# Varying a minibinder against a Spo0A C-terminal domain protein

The target is the sporulation initiation factor Spo0A C-terminal domain-containing protein from unclassified Oscillospiraceae.

Target sequence: MTEKELLKKLGIWPNLSGYQYLLKGFELIRENSDYLQCVTKRLYPDIGKAYKARWPSVERAIRTCVISCWERGNRDFLNEMAGYPLRERPTVSEFFSIAWVYLCREEQKERNRKTGNSKDG

Starting binder sequence: NMTEAERRAELERRFAESNEKFERARRRLEESGGSPPASLIERALDDIDEALEVLFELYGPESPEYQEIERAAQALERLQ

Structure prediction before any mutation:
Amino acid sequence: MTEKELLKKLGIWPNLSGYQYLLKGFELIRENSDYLQCVTKRLYPDIGKAYKARWPSVERAIRTCVISCWERGNRDFLNEMAGYPLRERPTVSEFFSIAWVYLCREEQKERNRKTGNSKDG
Amino acid sequence: NMTEAERRAELERRFAESNEKFERARRRLEESGGSPPASLIERALDDIDEALEVLFELYGPESPEYQEIERAAQALERLQ
């Protein structure tokens, strides 16, 4: 599952400015997963450098995407990604962590299927 | 190079400047009434975002100072 497919499944569409920020954020995390430990000091500012935006503006645009997902009933998939029922809408930092861990799990599942790690193998 | 005291003093100076910008932005929005132009909202958000950067560094996101300005920024977001 790609980042774009994930965002589509969440109901986050390219017309939202936060869409591009999310894709850039995942790109940066793939290069260095330490970004997840320093979202406000590194991740958001580095996304902002690509778009000449201050980090609070980057976080705000992404938060709009998370709110849209939470409010429109895509919450079931968000809970699936988290692995437990979320008690409240995640922060942008929590959303990145949840989404990244899920993407990594899905990539591992794809590798396992291709290598025959099924009951048949 | 910069001591912790010098860094904090610099942040306090930046907050004083950012707070002045925020107060001006708030006044301009109040003067515009219930339907401010989109460009004024965007300018006010830019001014508030600078203050948020400084308040985050000075006091952190759990502080009443940061949360007050964050609430104001969210209110502006709803006008967009």
């Amino acid at each position: 599952m790609t980042e774009k497919e994930l965002l589509k499944k969440l109901g986050i569409w390219p017309n939202l400015s936060g869409y591009q920020y999310l894709l850039k954020g995942f790109e940066l995390i793939r290069e260095n997963s330490d970004y997840l430990q320093c979202v406000t000091k590194r991740l958001y500012p580095d996304i902002g450098k690509a778009y000449k935006a201050r980090w609070p503006s980057v976080e705000r645009a992404i938060r709009t995407c998370v709110i849209s997902c939470w409010e429109r009933g895509n919450r079931d998939f968000l809970n699936e990604m988290a692995g437990y029922p979320l008690r409240e809408r995640p922060t942008v930092s929590e959303f990145f962590s949840i989404a990244w861990v899920y993407l990594c799990r899905e990539e591992q599942k794809e590798r396992n299927r291709k290598t025959g790690n099924s009951k048949d193998g | 190079n910069m001591t912790e005291a010098e860094r904090r003093a610099e942040l306090e100076r930046r907050f004083a400047e950012s707070n002045e910008k925020f107060e001006r932005a708030r006044r301009r929005l109040e003067e515009s009434g219930g339907s401010p132009p989109a460009s004024l909202i965007e300018r006010a958000l830019d001014d508030i975002d600078e203050a948020l950067e400084v308040l985050f560094e000075l006091y952190g996101p759990e502080s009443p100072e940061y949360q007050e300005i964050e609430r104001a920024a969210q209110a502006l977001e709803r006008l967009q």

All structures and binding effects described here are computed predictions, not experimental measurements.

## Trial 1: E53->W

Problem: What does E53->W, in the binder's second helix, do to the starting design?

Solution: Predicted binding is reduced. E53 lies against the target's R54, W55 and P56 and forms a salt bridge with R54. Tryptophan is bulky and cannot supply that charge pairing, which may be why the variant has no reliable placement on the target.

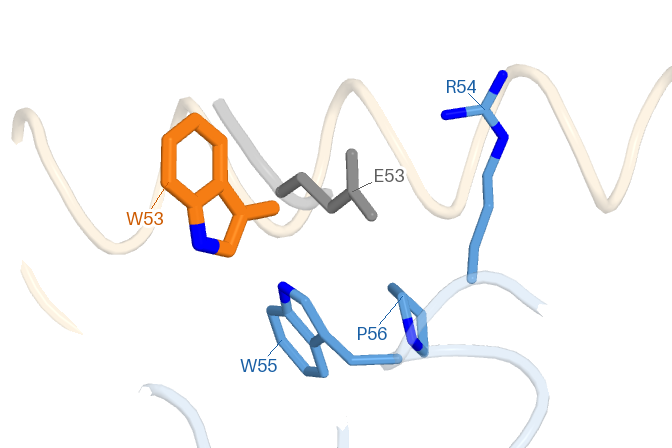
E53->W overlaid on the earlier pose, with the old side chain gray, the new one orange and target R54, W55 and P56 blue. Only one of the repeated predictions is pictured each time, with dashes for its possible hydrogen bonds; the description keeps to bonds found in a majority of the models.

## Trial 2: E50->K

Problem: How does a charge reversal in the same helix, E50->K, fare?

Solution: It ranks lower than the start. E50 rests against target R54, so lysine would put a positive charge beside an arginine. Repulsion is plausible, although the variant's binding geometry is uncertain.

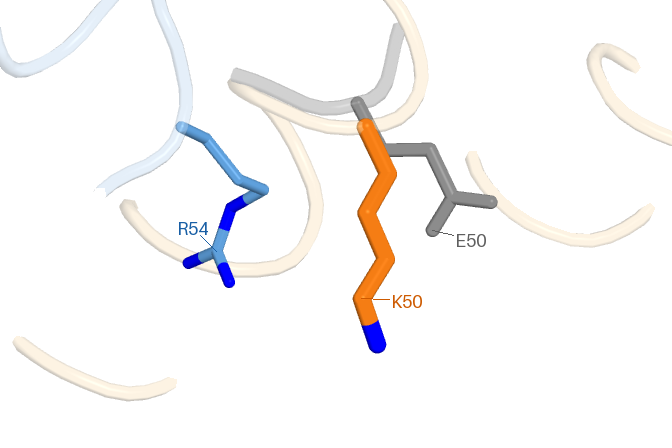
E50->K beside target R54.

## Trial 3: F56->Q

Problem: What follows from F56->Q, farther along helix 2?

Solution: The substitution is predicted to be harmful. The phenylalanine ring sits against target T40 and W55. Polar glutamine probably covers this patch less well, though its contacts cannot be assigned with confidence.

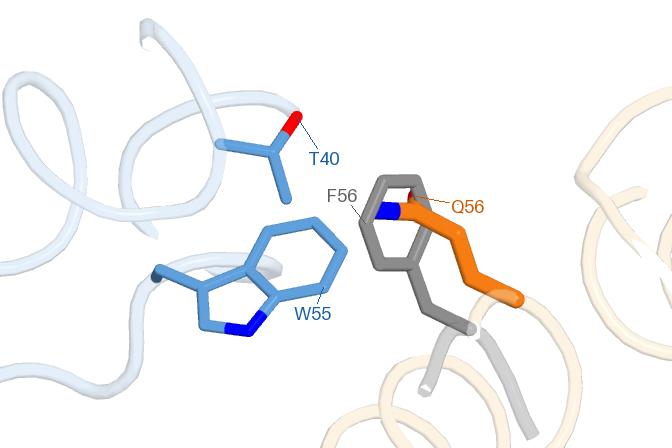
F56->Q overlaid on the earlier pose, near target T40 and W55.

## Trial 4: E53->Y

Problem: How does a different aromatic substitution, E53->Y, compare with the start?

Solution: The modelled interface deteriorates, leaving no dependable bound arrangement. Tyrosine can form hydrogen bonds, but it lacks the negative charge that pairs E53 with target R54.

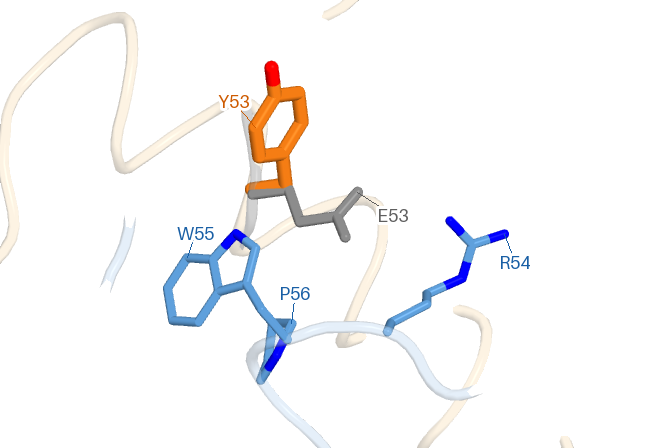
E53->Y overlaid on the earlier pose, near target R54, W55 and P56.

## Trial 5: F56->M

Problem: What happens with F56->M, which keeps the position hydrophobic?

Solution: Predicted binding is reduced, and the binder's placement becomes uncertain. With both methionine and glutamine ranking below phenylalanine, target T40 and W55 appear to prefer a flat, rigid ring to a flexible chain.

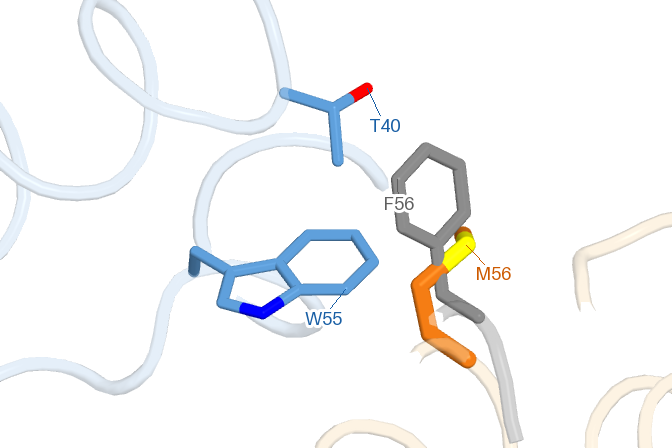
F56->M beside target T40 and W55.

## Trial 6: L52->Y

Problem: What is the effect of L52->Y in helix 2?

Solution: It is predicted to be damaging. L52 makes a nonpolar contact with the ring of target P56. The larger, more polar tyrosine may fit poorly there, but the modelled complex is too uncertain to confirm this.

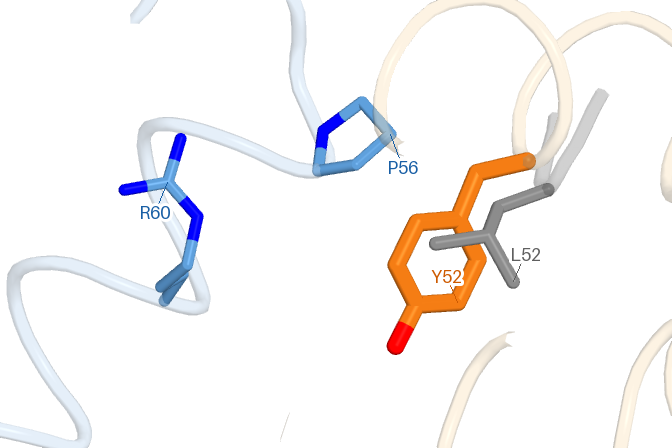
L52->Y beside target P56 and R60.

## Trial 7: D49->L, F56->Q and E70->W

Problem: How do D49->L and F56->Q in helix 2 combine with E70->W in helix 3?

Solution: The combination ranks lower, with no trustworthy docking. D49 touches target R54 and P56 and pairs with R60, F56 covers target T40 and W55, and E70 has no consistent partner. F56->Q already ranks lower alone, so the effects of the other two remain unknown.

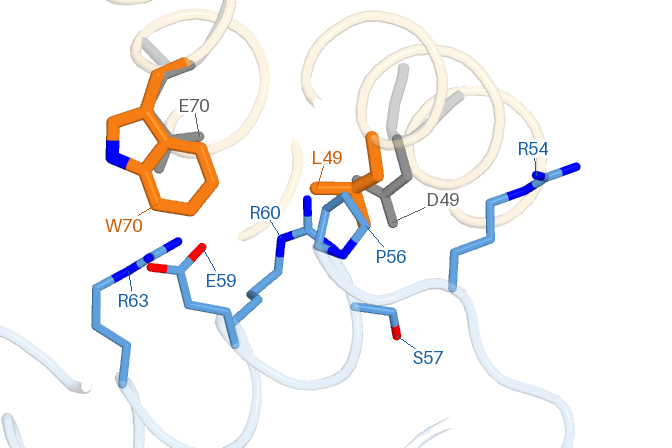
D49->L and E70->W overlaid on the earlier pose, near target R54, P56, R60 and R63.

## Trial 8: E77->N

Problem: Where does E77->N, in helix 3, leave the design?

Solution: The modelled interface deteriorates. E77 leans on target R60 and forms salt bridges with R60 and R63. Neutral asparagine cannot balance these arginines, a likely reason that no convincing complex emerges.

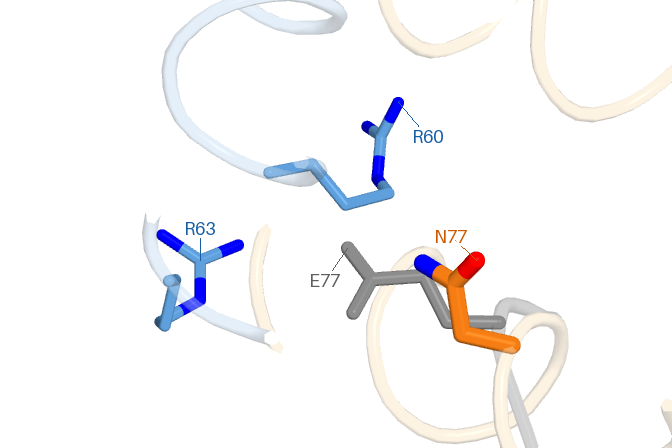
E77->N overlaid on the earlier pose, near target R60 and R63.

## Trial 9: L45->Q

Problem: What comes of making helix 2 more polar with L45->Q?

Solution: Predicted binding is improved, and this becomes the best design so far. Both leucine and glutamine rest against target R60, so the contacts do not explain the gain. A polar amide may simply suit the charged surroundings better.

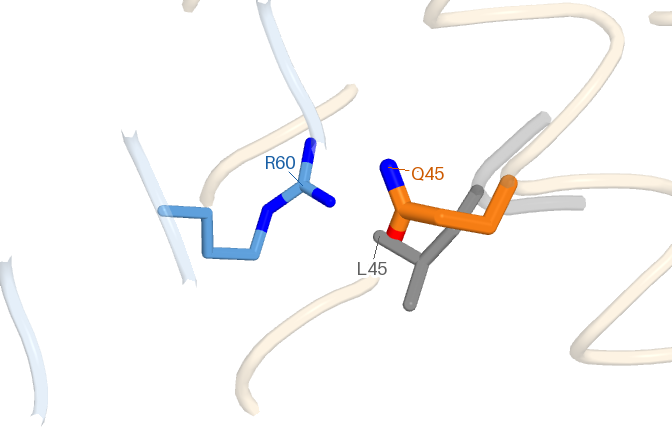
L45->Q beside target R60.

## Trial 10: E70->D

Problem: With Q45 in place, how does E70->D in helix 3 fare?

Solution: It is predicted to be advantageous and is carried forward. Where E70 had no steady partner, the shorter D70 forms a salt bridge with target R63.

Other contacts shift too. Binder D49 meets target S57, binder A73 meets target R60, and binder Q74 hydrogen-bonds to target R63. Meanwhile, the binder's Q45 leaves target R60, and its E50 and E77 lose their salt bridges to target R54 and R63, respectively. The gain may reflect this whole rearrangement.

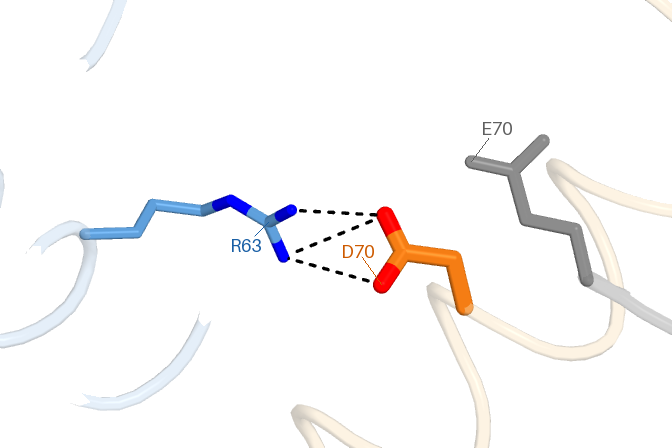
E70->D beside target R63.

## Trial 11: E77->D

Problem: What does the same shortening do farther along helix 3, as E77->D?

Solution: Predicted binding is sharply reduced relative to the best design so far. E77 lies along target R60 and pairs with its charge. Aspartate keeps the charge, so lost packing may be what matters in this sequence, but the variant's position is too uncertain to tell.

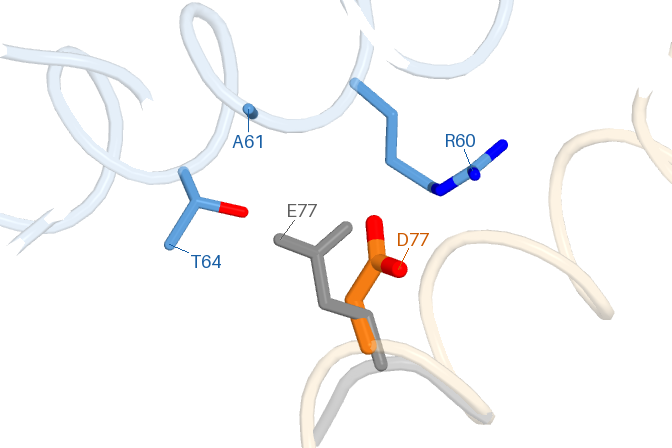
E77->D overlaid on the earlier pose, near target R60, A61 and T64.

## Trial 12: E53->L, A73->L and E77->D

Problem: What results when E53->L in helix 2 joins A73->L and E77->D in helix 3?

Solution: The variant ranks far lower and cannot be placed reliably. L53 gives up the salt bridge to target R54, while L73 adds bulk and D77 shortens a side chain where the binder meets target R60. Any of these could contribute.

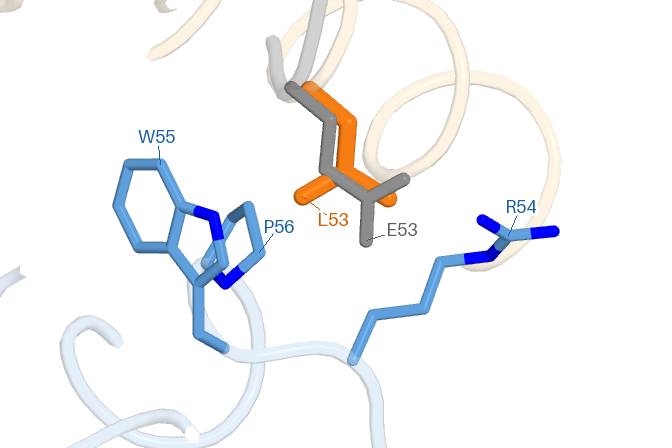
E53->L overlaid on the earlier pose, near target R54, W55 and P56.

## Trial 13: Q74->R

Problem: How does the design respond to a positive charge in helix 3, Q74->R?

Solution: Predicted binding is essentially unchanged, and the substitution is not kept. Q74 hydrogen-bonds to target R63 and T64, whereas R74 lies against target R63 despite their like charges.

Binder D70 loses its salt bridge to target R63, and binder A73 leaves target R60. In exchange, the binder's Q45 returns to target R60 and its E50 pairs with target R54, although its R14 also brings a positive charge near that arginine. These shifts may roughly cancel.

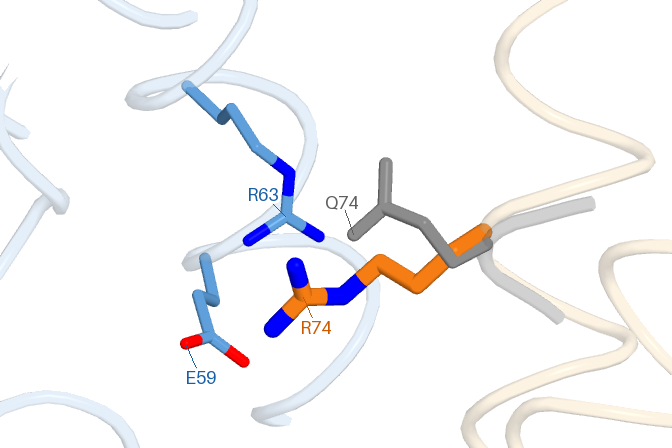
Q74->R near target E59 and R63, with the old binder overlaid on the new pose.

## Trial 14: E53->D

Problem: What happens when E53->D shortens an acid in helix 2?

Solution: The modelled interface deteriorates badly, with no credible bound arrangement. Charge alone seems insufficient here. Glutamate's length probably lets it lie across target R54, W55 and P56 while still making its salt bridge.

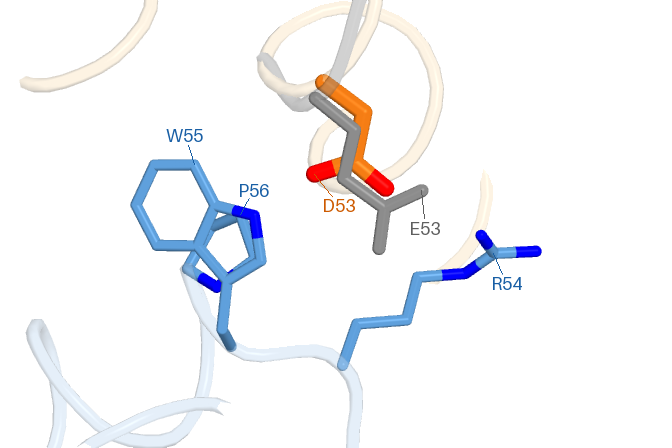
E53->D overlaid on the earlier pose, near target R54, W55 and P56.

## Trial 15: D46->N, Q74->E and E77->D

Problem: How does D46->N in helix 2 fare alongside Q74->E and E77->D in helix 3?

Solution: Predicted binding is greatly improved, and all three enter the best design so far. N46 replaces a salt bridge to target R54 with a hydrogen bond. E74 trades glutamine's hydrogen bonds to target R63 and T64 for close contact and a salt bridge with R63. D77 no longer lies along target R60 but still pairs with its charge, and binder D49 gains a hydrogen bond to target S57.

E77->D ranks far lower alone, so its effect depends on the surrounding sequence. The new acid at position 74 may compensate, but no variant isolates its contribution.

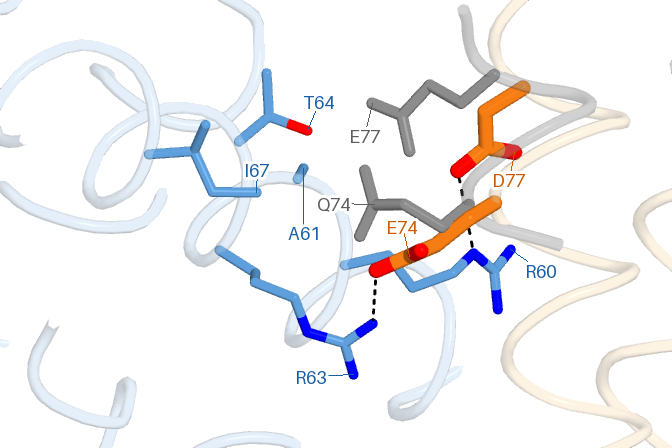
Q74->E and E77->D near target R60, R63 and T64.

## Trial 16: D49->Y, E53->L and D77->Y

Problem: What do D49->Y and E53->L in helix 2, plus D77->Y in helix 3, do to this design?

Solution: Together they are predicted to be highly damaging. They remove the acids that pair with target R54 (binder E53) and target R60 (binder D49 and D77), including the one that hydrogen-bonds to target S57. Lost charge and added bulk could both explain why the binding mode becomes unclear.

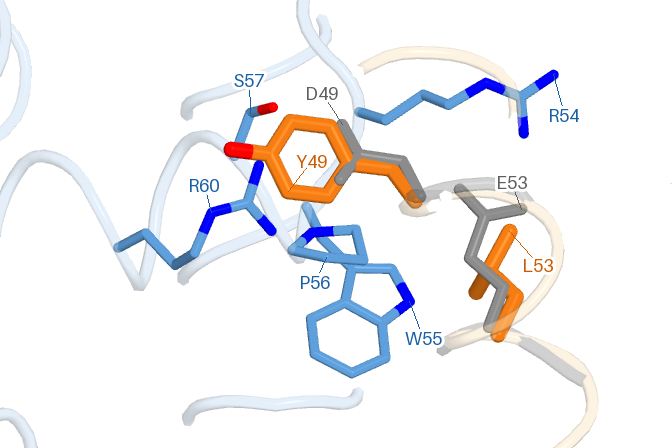
D49->Y and E53->L overlaid on the earlier pose, near target R54, W55, P56, S57 and R60.

## Trial 17: E50->W, E53->H and E74->F

Problem: Where does a variant with E50->W and E53->H in helix 2 and E74->F in helix 3 rank?

Solution: It ranks far lower than the best design so far, and its placement is unreliable. E50 only grazes target R54, whereas binder E53 and E74 form salt bridges with target R54 and R63, respectively. Losing those pairings is a plausible cause, though the three effects cannot be separated.

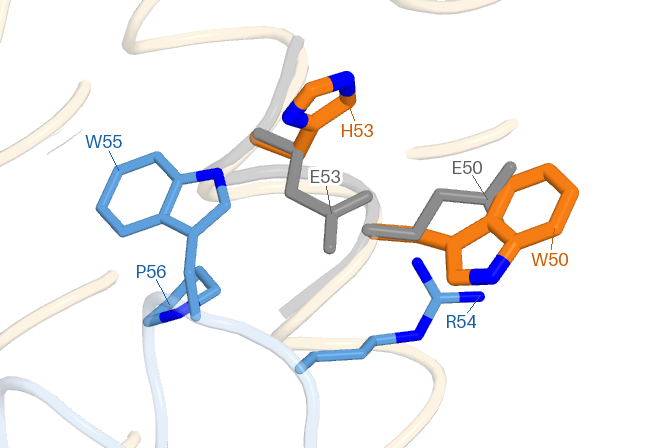
E53->H and E50->W overlaid on the earlier pose, near target R54, W55 and P56.

## What the target wants from a binder

The best design overall comes from trial 15 and carries L45->Q, D46->N, E70->D, Q74->E and E77->D. It ranks far higher than the start, and its interface is predicted with confidence.

Final binder sequence: NMTEAERRAELERRFAESNEKFERARRRLEESGGSPPASLIERAQNDIDEALEVLFELYGPESPEYQEIDRAAEALDRLQ

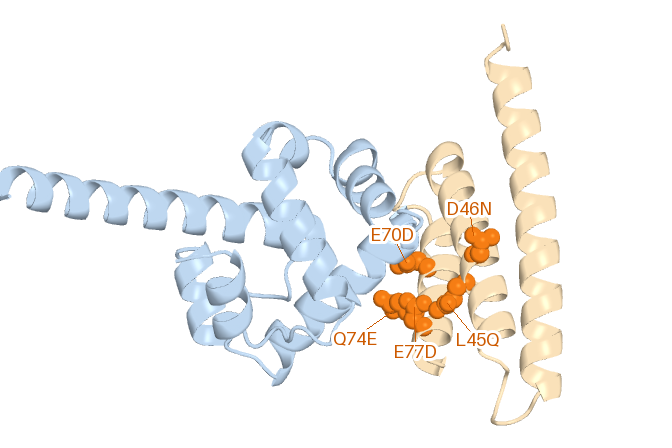
The final complex, with the target pale blue, the binder pale orange and side chains that differ from the start as orange spheres.

The predictions favor acidic side chains on helices 2 and 3, facing the target's positive charges. Target R54 pairs with binder E53 and hydrogen-bonds to binder N46. Target R60 pairs with binder D49 and D77, target R63 with binder D70 and E74, and target K41 with binder E57. Length matters as well: glutamate outranks every alternative tried at position 53, aspartate is preferred at 70, and aspartate at 77 is favored only in the company of N46 and E74.

Alongside these charges, the predictions favor close nonpolar contact, with binder F56 against target T40, K41 and W55, and binder L52 against target P56. The binder's Y66 touches target W55 and its small A73 meets target R60, though neither is varied alone. Glutamine is preferred to leucine at position 45, despite making no steady contact in the final model.

The changes to avoid, according to the predictions, are replacing the binder's E53, swapping its F56 ring for a flexible chain, putting tyrosine at 52 or lysine at 50, and trading the acids that face target R60 and R63 for neutral or bulky side chains.